# Side-chain and backbone contacts between a minibinder and C11orf68

A protein surface that mixes charged, polar and hydrophobic groups poses a chemical problem: a binder must cover the greasy parts while compensating the polar ones for the water they lose. Here that surface belonged to human UPF0696 protein C11orf68, and the starting design was an 80-residue minibinder. All structures and binding outcomes were computational estimates, and none was measured.

Target sequence: EDGFTAEHLAAEAMAADMDPWLVFDARTTPATELDAWLAKYPPSQVTRYGDPGSPNSEPVGWIAVYGQGYSPNSGDVQGLQAAWEALQTSGRPITPGTLRQLAITHHVLSGKWLMHLAPGFKLDHAWAGIARAVVEGQLQVAKVSPRAKEGGRQVICVYTDDFTDRLGVLEADSAIRAAGIKCLLTYKPDVYTYLGIYRANRWHLCPTLYESRFQLGGSARGSRVLDRANNVELT

Starting binder sequence: SETIEVTVTEETSPEEVAEEIVKALEEGAEKVRLTAYGREAIERALYAIIIVAKRLGYTITVTIEKEDGKTIYTISLEKE

Computed backbone of the complex, before any changes:
Amino acid sequence: EDGFTAEHLAAEAMAADMDPWLVFDARTTPATELDAWLAKYPPSQVTRYGDPGSPNSEPVGWIAVYGQGYSPNSGDVQGLQAAWEALQTSGRPITPGTLRQLAITHHVLSGKWLMHLAPGFKLDHAWAGIARAVVEGQLQVAKVSPRAKEGGRQVICVYTDDFTDRLGVLEADSAIRAAGIKCLLTYKPDVYTYLGIYRANRWHLCPTLYESRFQLGGSARGSRVLDRANNVELT
Amino acid sequence: SETIEVTVTEETSPEEVAEEIVKALEEGAEKVRLTAYGREAIERALYAIIIVAKRLGYTITVTIEKEDGKTIYTISLEKE
Repeated sequence: EDGFTAEHLAAEAMAADMDPWLVFDARTTPATELDAWLAKYPPSQVTRYGDPGSPNSEPVGWIAVYGQGYSPNSGDVQGLQAAWEALQTSGRPITPGTLRQLAITHHVLSGKWLMHLAPGFKLDHAWAGIARAVVEGQLQVAKVSPRAKEGGRQVICVYTDDFTDRLGVLEADSAIRAAGIKCLLTYKPDVYTYLGIYRANRWHLCPTLYESRFQLGGSARGSRVLDRANNVELT
Repeated sequence: SETIEVTVTEETSPEEVAEEIVKALEEGAEKVRLTAYGREAIERALYAIIIVAKRLGYTITVTIEKEDGKTIYTISLEKE
């Protein structure tokens, strides 16, 4: 059952990745066009499969904004996946340190801050703030899921280059908070996603590396960040 | 002659398709092509591919292309 659940989540993720994305690419598109694009494609109205009345007629897997500095580099994902399969049959222990080392060896170092919001104005407003931060250079790349048929929460992913660079991850958290985001944020390294390791996994790994909680009335940073792997508060 | 074509729909059993793929490849088919249109069909095709990969392990190669709004998965055995 747990094996089928993990396989189901991996299959859903692959399907979204393969469908068309709606992309605002700051490397090729003037920043002055961003507001019109955001108004045309609010994530609460863009449907996963192109429902009648939505701004899209075709399936949309993700809505994304690429910053000026975005350089697509997933690392050696195929080598990572092969090494992971070999490790599972080797008899060696599988630990968070094991995953960290695999990610380093194969240069799969990206990760993402995640936030989950219900469809509507709050989601669209949060996405617009994140998109502006990306185009202005405070963040590098972000995406948001389209509206699902059943409704439910949508996810905004804000990427960072290197999950082992704790300062870089914390700087992204600060930029998210500066955009006015007050909800809970969780951070997941991409290595867990590429290997299909979700919260319910047979190795009892925790794919959430950090949690960030907004702190009312605090410093300019405005958040408390917990390192979930070591149970240490970083702020 | 050596390529088996399977159309995957919202009604397709991924488990049954996976068995058909494994059987075809083990019986000498060079390639199996799965064609899917729409979310549910794609999910079922991916489930089938995952089942095949678990059964055959690293001995398979899967390539993916899109044609005329359809997704095509081509599955073959590695030669080594």

Each round edited the best binder so far, called the parent, and was compared with it.

## Helix 2, the following loop and strand 4

Round 1 made Glu40Trp in helix 2. The starting design had no reliable placement on the target, so the glutamate had no assignable partners. Predicted binding was unchanged and remained poor. Trading a charge for a large aromatic ring left the placement unresolved, and the edit was dropped.

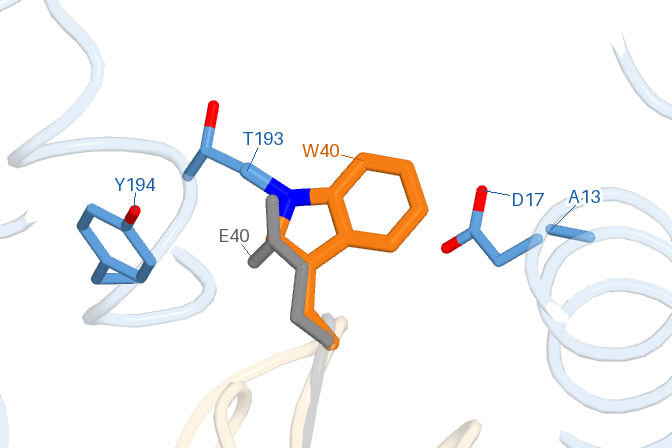
Glu40Trp is shown near target Ala13, Asp17, Thr193 and Tyr194, with the parent overlaid on the new pose, the old side chain gray, the new one orange and target residues blue. Dashes in these pictures mark polar contacts in a single prediction; the discussion ignores those that don't recur across predictions.

Round 2 combined Tyr47Glu in helix 2, Thr59Arg in the following loop and Thr71Val in strand 4, again with no known contacts for the old residues. There was no predicted gain or loss. The binder still lacked a credible docking position, and the starting design remained the parent.

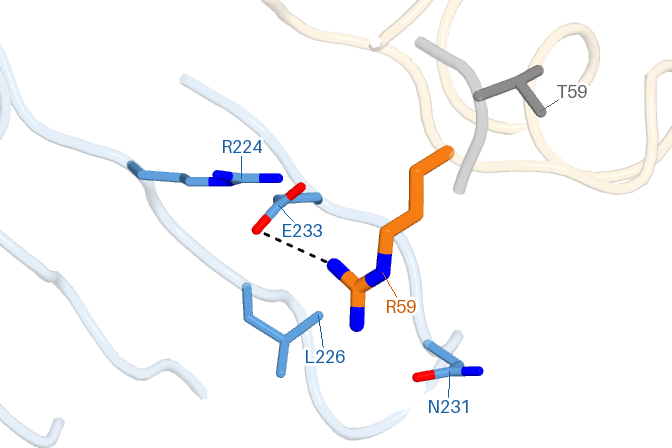
Thr59Arg is shown with target Arg224, Leu226, Asn231 and Glu233, with the parent overlaid on the new pose.

Round 3 applied Tyr47Glu and Thr59Arg to the same unplaced parent. Predicted binding improved, and both edits were carried forward. Binder Arg59 lay against target Leu226 and Asn231 and hydrogen-bonded to the latter, while binder Glu47 had no consistent partner. Arginine's long stem and polar tip plausibly suited this mixed patch, although neither edit was tested alone. The contrast with round 2 suggested that Thr71Val had cancelled the pair's benefit.

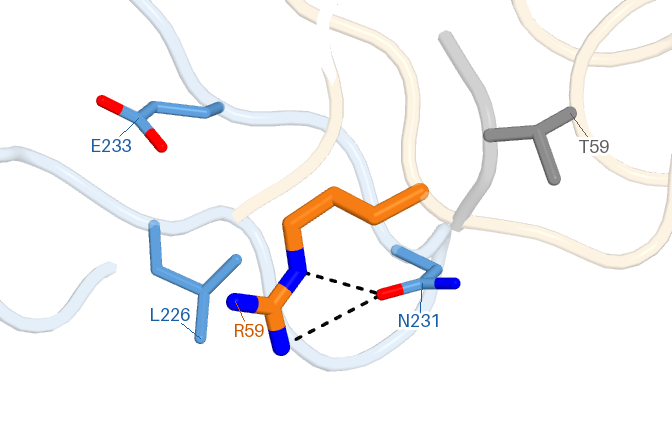
Thr59Arg is shown beside target Leu226, Asn231 and Glu233, with the parent superimposed.

Round 4 made the loop edits Tyr58Arg and Arg59Lys. The tyrosine had grazed target Asn231, and the arginine had engaged target Leu226 and Asn231. The pair brought a predicted loss and was discarded. The binder could no longer be placed reliably, perhaps because lysine could not reproduce arginine's contacts, though either edit could have been responsible.

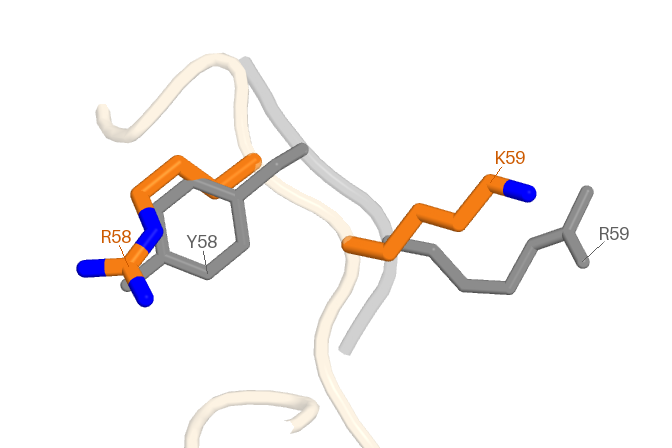
Tyr58Arg and Arg59Lys are shown with the parent superimposed and no target residue near enough to draw.

Round 5 introduced Ile42Leu and Ile50Val in helix 2. Binder Ile42 had no persistent contact, whereas Ile50 rested against target Asn230. Predicted binding was reduced, and the parent was retained. The docking became uncertain. Shortening residue 50 may have removed useful packing, but an effect of the leucine could not be excluded.

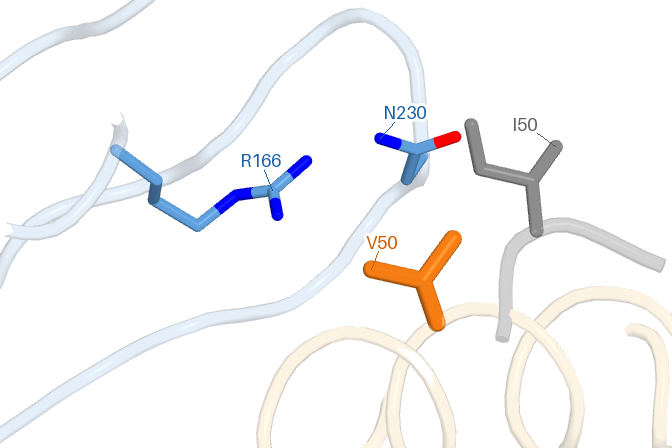
Ile50Val is shown with target Arg166 and Asn230.

## Strand 3

Round 6 made Lys66Leu and Glu67Arg in strand 3. The lysine had leaned on target Leu167, and the glutamate had no regular partner. A predicted loss followed, so neither edit was kept. No dependable complex emerged to show whether altered packing or altered charge was the cause.

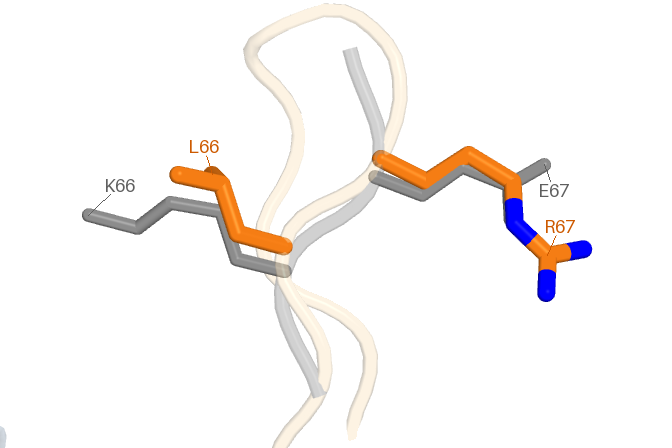
Lys66Leu and Glu67Arg are shown with the parent superimposed and no target residue within drawing range.

Round 7 tested Ile64Leu alone. The isoleucine had touched target Leu167 and shared a backbone hydrogen bond with target Thr235. The edit reduced predicted binding and was rejected. Although leucine is equally large, the binder lost its defined placement. Isoleucine branches at the beta carbon, which favors strand geometry and may have helped align that bond.

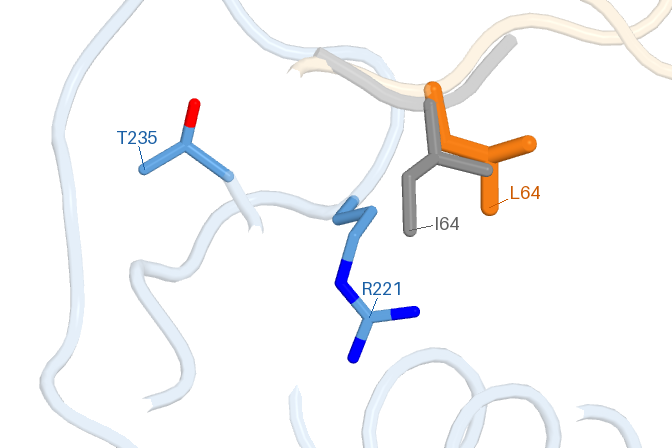
Ile64Leu is shown with target Arg221 and Thr235, with the parent superimposed.

## The face of helix 2 and the loops

Round 8 combined Glu43Asp, Leu46Trp and Val52Ala in helix 2. Binder Glu43 had formed a salt bridge with target Arg100, Leu46 had pressed against target Arg166, and Val52 had no lasting contact. The predicted gain was large, and all three edits entered the parent.

Binder Asp43 kept the salt bridge, Trp46 reached both target Arg166 and Leu234, and Ala52 remained without a partner. Elsewhere, binder Arg39 gained packing with target Ile104, Tyr73 a hydrogen bond to target Arg166, and Glu78 a salt bridge with target Arg224. The broad indole ring, able to cover an arginine and a leucine together, offered the likeliest explanation, but its contribution was not isolated.

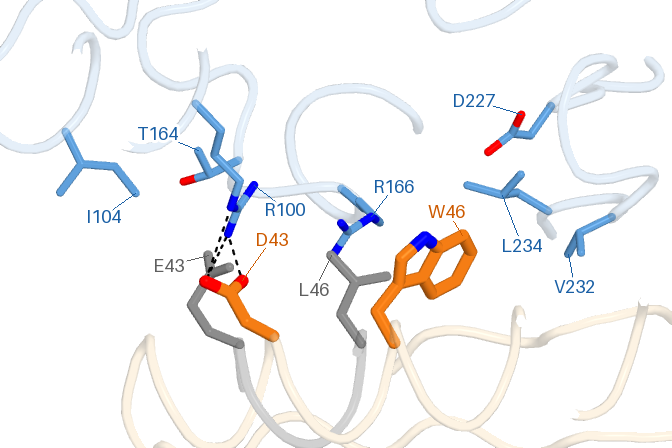
Glu43Asp and Leu46Trp are shown among target Arg100, Ile104, Thr164, Arg166, Asp227, Val232 and Leu234.

Round 9 made Ile50Ser, replacing the helix residue that lay against target Asn230. Predicted binding was reduced, so isoleucine stayed. Serine only brushed the asparagine, and binder Arg39 lost its packing with target Ile104 and its salt bridge with target Asp162. New contacts from strand 3 to target Arg221 and Leu167 evidently did not compensate. Consistent with round 5, position 50 appeared to need bulk even beside a polar partner.

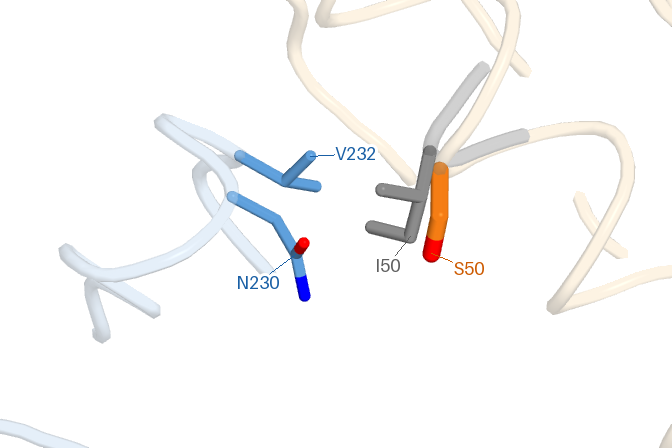
Ile50Ser is shown with target Asn230 and Val232.

Round 10 joined Asp43Glu in helix 2 with the loop edits Arg59Lys and Glu78Lys. Binder Asp43 had paired with target Arg100. Binder Arg59 had contacted target Leu226 and Asn231, close to the like charges of target Arg224 and Arg228. Binder Glu78 had bridged to target Arg224 while lying near the negative target Glu233. Predicted binding was essentially unchanged, and the parent stood.

Binder Glu43 formed salt bridges with target Arg100 and Arg166, and Lys78 formed one with target Glu233, but Lys59 held no stable contact. Binder Trp46 and Tyr58 gained packing, whereas Ile60 and Ile64 lost backbone hydrogen bonds to target Glu233 and Thr235, respectively. These changes probably offset one another.

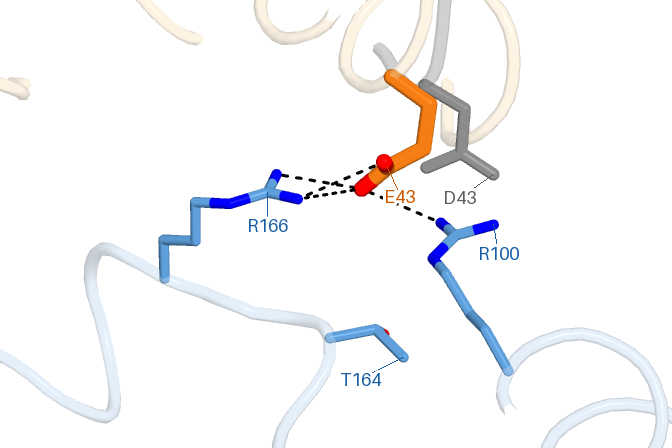
Asp43Glu is shown with target Arg100, Thr164 and Arg166.

Round 11 made Asp43Glu alone, at the residue paired with target Arg100. Predicted binding improved, and this return to the starting residue was carried forward. Glutamate bridged both target Arg100 and Arg166 and touched target Ile104 and Thr164, while binder Ile60 gained a backbone hydrogen bond with target Asn231. The extra methylene probably supplied the reach to engage both arginines. By implication, the two lysine edits had together masked this benefit in round 10, and the predicted gain in round 8 had come from one or both of its other edits.

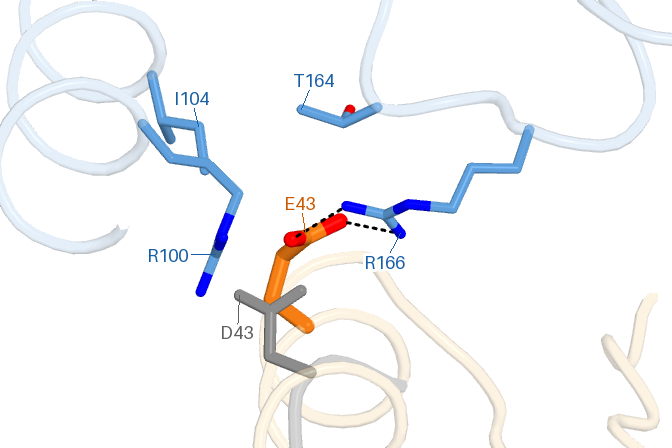
Asp43Glu is shown with target Arg100, Ile104, Thr164 and Arg166.

## Across helix 2, strand 3 and their connecting loop

Round 12 made Lys54His in helix 2 and Thr63Val in strand 3. The lysine had no sustained contact, and the threonine had hydrogen-bonded to target Thr235. Predicted binding stayed about level, and the edits were not kept. Binder His54 hydrogen-bonded to target Asn230, Val63 packed against target Thr235, and Glu43 lost contact with target Ile104. One hydrogen bond may simply have replaced another.

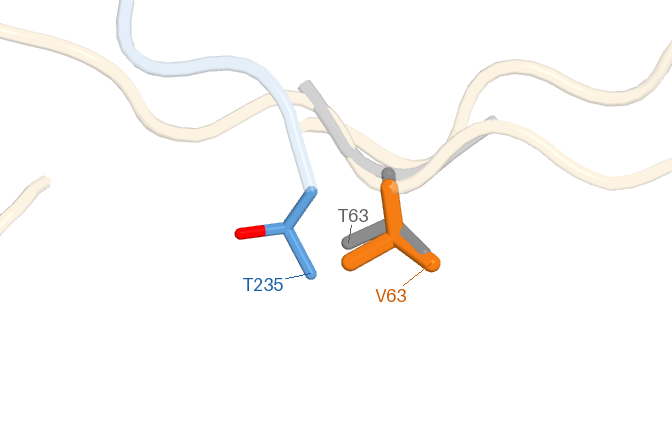
Thr63Val is shown beside target Thr235.

Round 13 paired Trp46Thr in helix 2 with Ile64Ser in strand 3. The tryptophan had covered target Arg166 and Leu234. The isoleucine had touched target Arg166 and Leu167, with its backbone bonded to target Thr235. A large predicted loss resulted, and the parent was retained. The binder had no trustworthy placement, probably because two small polar residues could not replace the packing around target Arg166. Their separate effects were unknown.

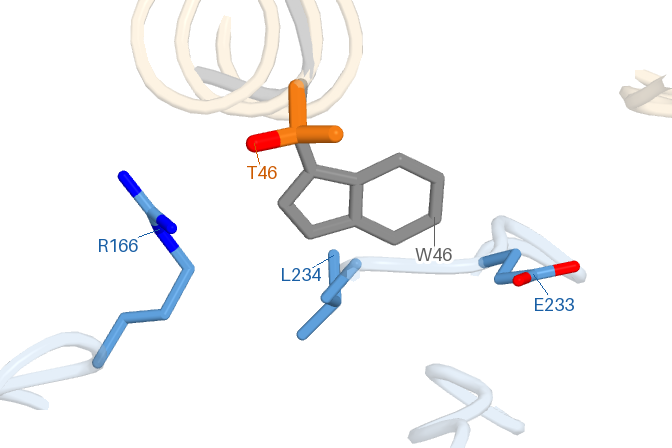
Trp46Thr is shown with target Arg166, Glu233 and Leu234, with the parent superimposed.

Round 14 introduced Ile42Met in helix 2 and Tyr58His in the loop, where the old residues had only skimmed target Arg166 and Asn231, respectively. No appreciable predicted gain or loss appeared, and the parent stood. Binder Met42 grazed target Thr164, and His58 grazed target Asn231. Binder Thr61 gained contact with target Thr235, and Lys66 with target Asp165 and Leu167, but Ile64 lost its backbone bond. Both edited positions seemed peripheral enough to tolerate these substitutions.

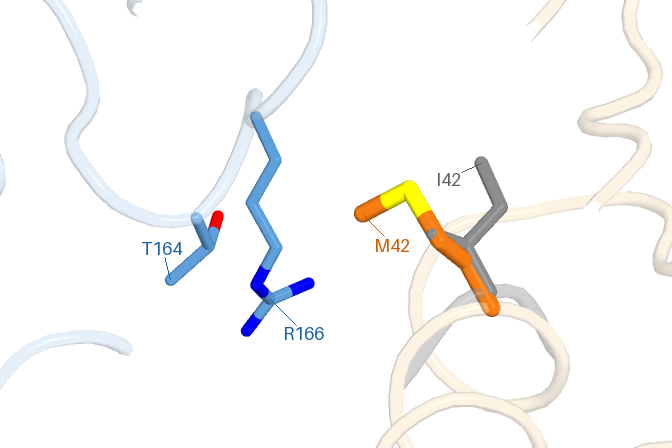
Ile42Met is shown with target Thr164 and Arg166.

## The whole interface

The best design came from round 11 and differed from the start by Leu46Trp, Tyr47Glu, Val52Ala and Thr59Arg. Its predicted binding was greatly improved, and its interface was modelled with confidence.

Final binder sequence: SETIEVTVTEETSPEEVAEEIVKALEEGAEKVRLTAYGREAIERAWEAIIIAAKRLGYRITVTIEKEDGKTIYTISLEKE

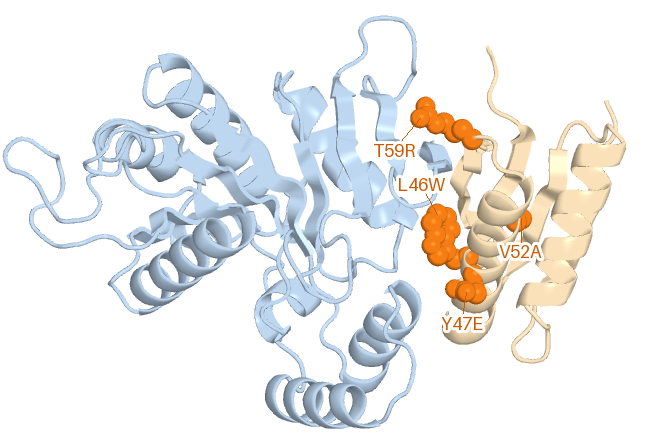
The final complex is shown with the target pale blue, the binder pale orange and side chains that differ from the start as orange spheres.

The predictions favored a binder helix combining complementary charge with bulk. Glutamate at position 43 reached target Arg100 and Arg166, supported in the final model by salt bridges from binder Glu47 to target Arg100 and from binder Arg39 to target Asp162. A large aromatic at position 46 covered target Arg166 and Leu234, and isoleucine at 50 met target Asn230.

They also favored a strand in which binder Ile60, Val62 and Ile64, all beta-branched, made backbone hydrogen bonds along target Asn231, Glu233 and Thr235. Arginine at position 59 engaged target Leu226 and Asn231 despite nearby positive charge, and binder Thr63, Tyr73 and Glu78 added polar contacts.

The predictions disfavored aspartate at binder position 43, serine at 50, leucine at 64 and valine at 71. With less certainty, because the edits came in groups, they also argued against lysine at 59 and small polar residues at 46 and 64.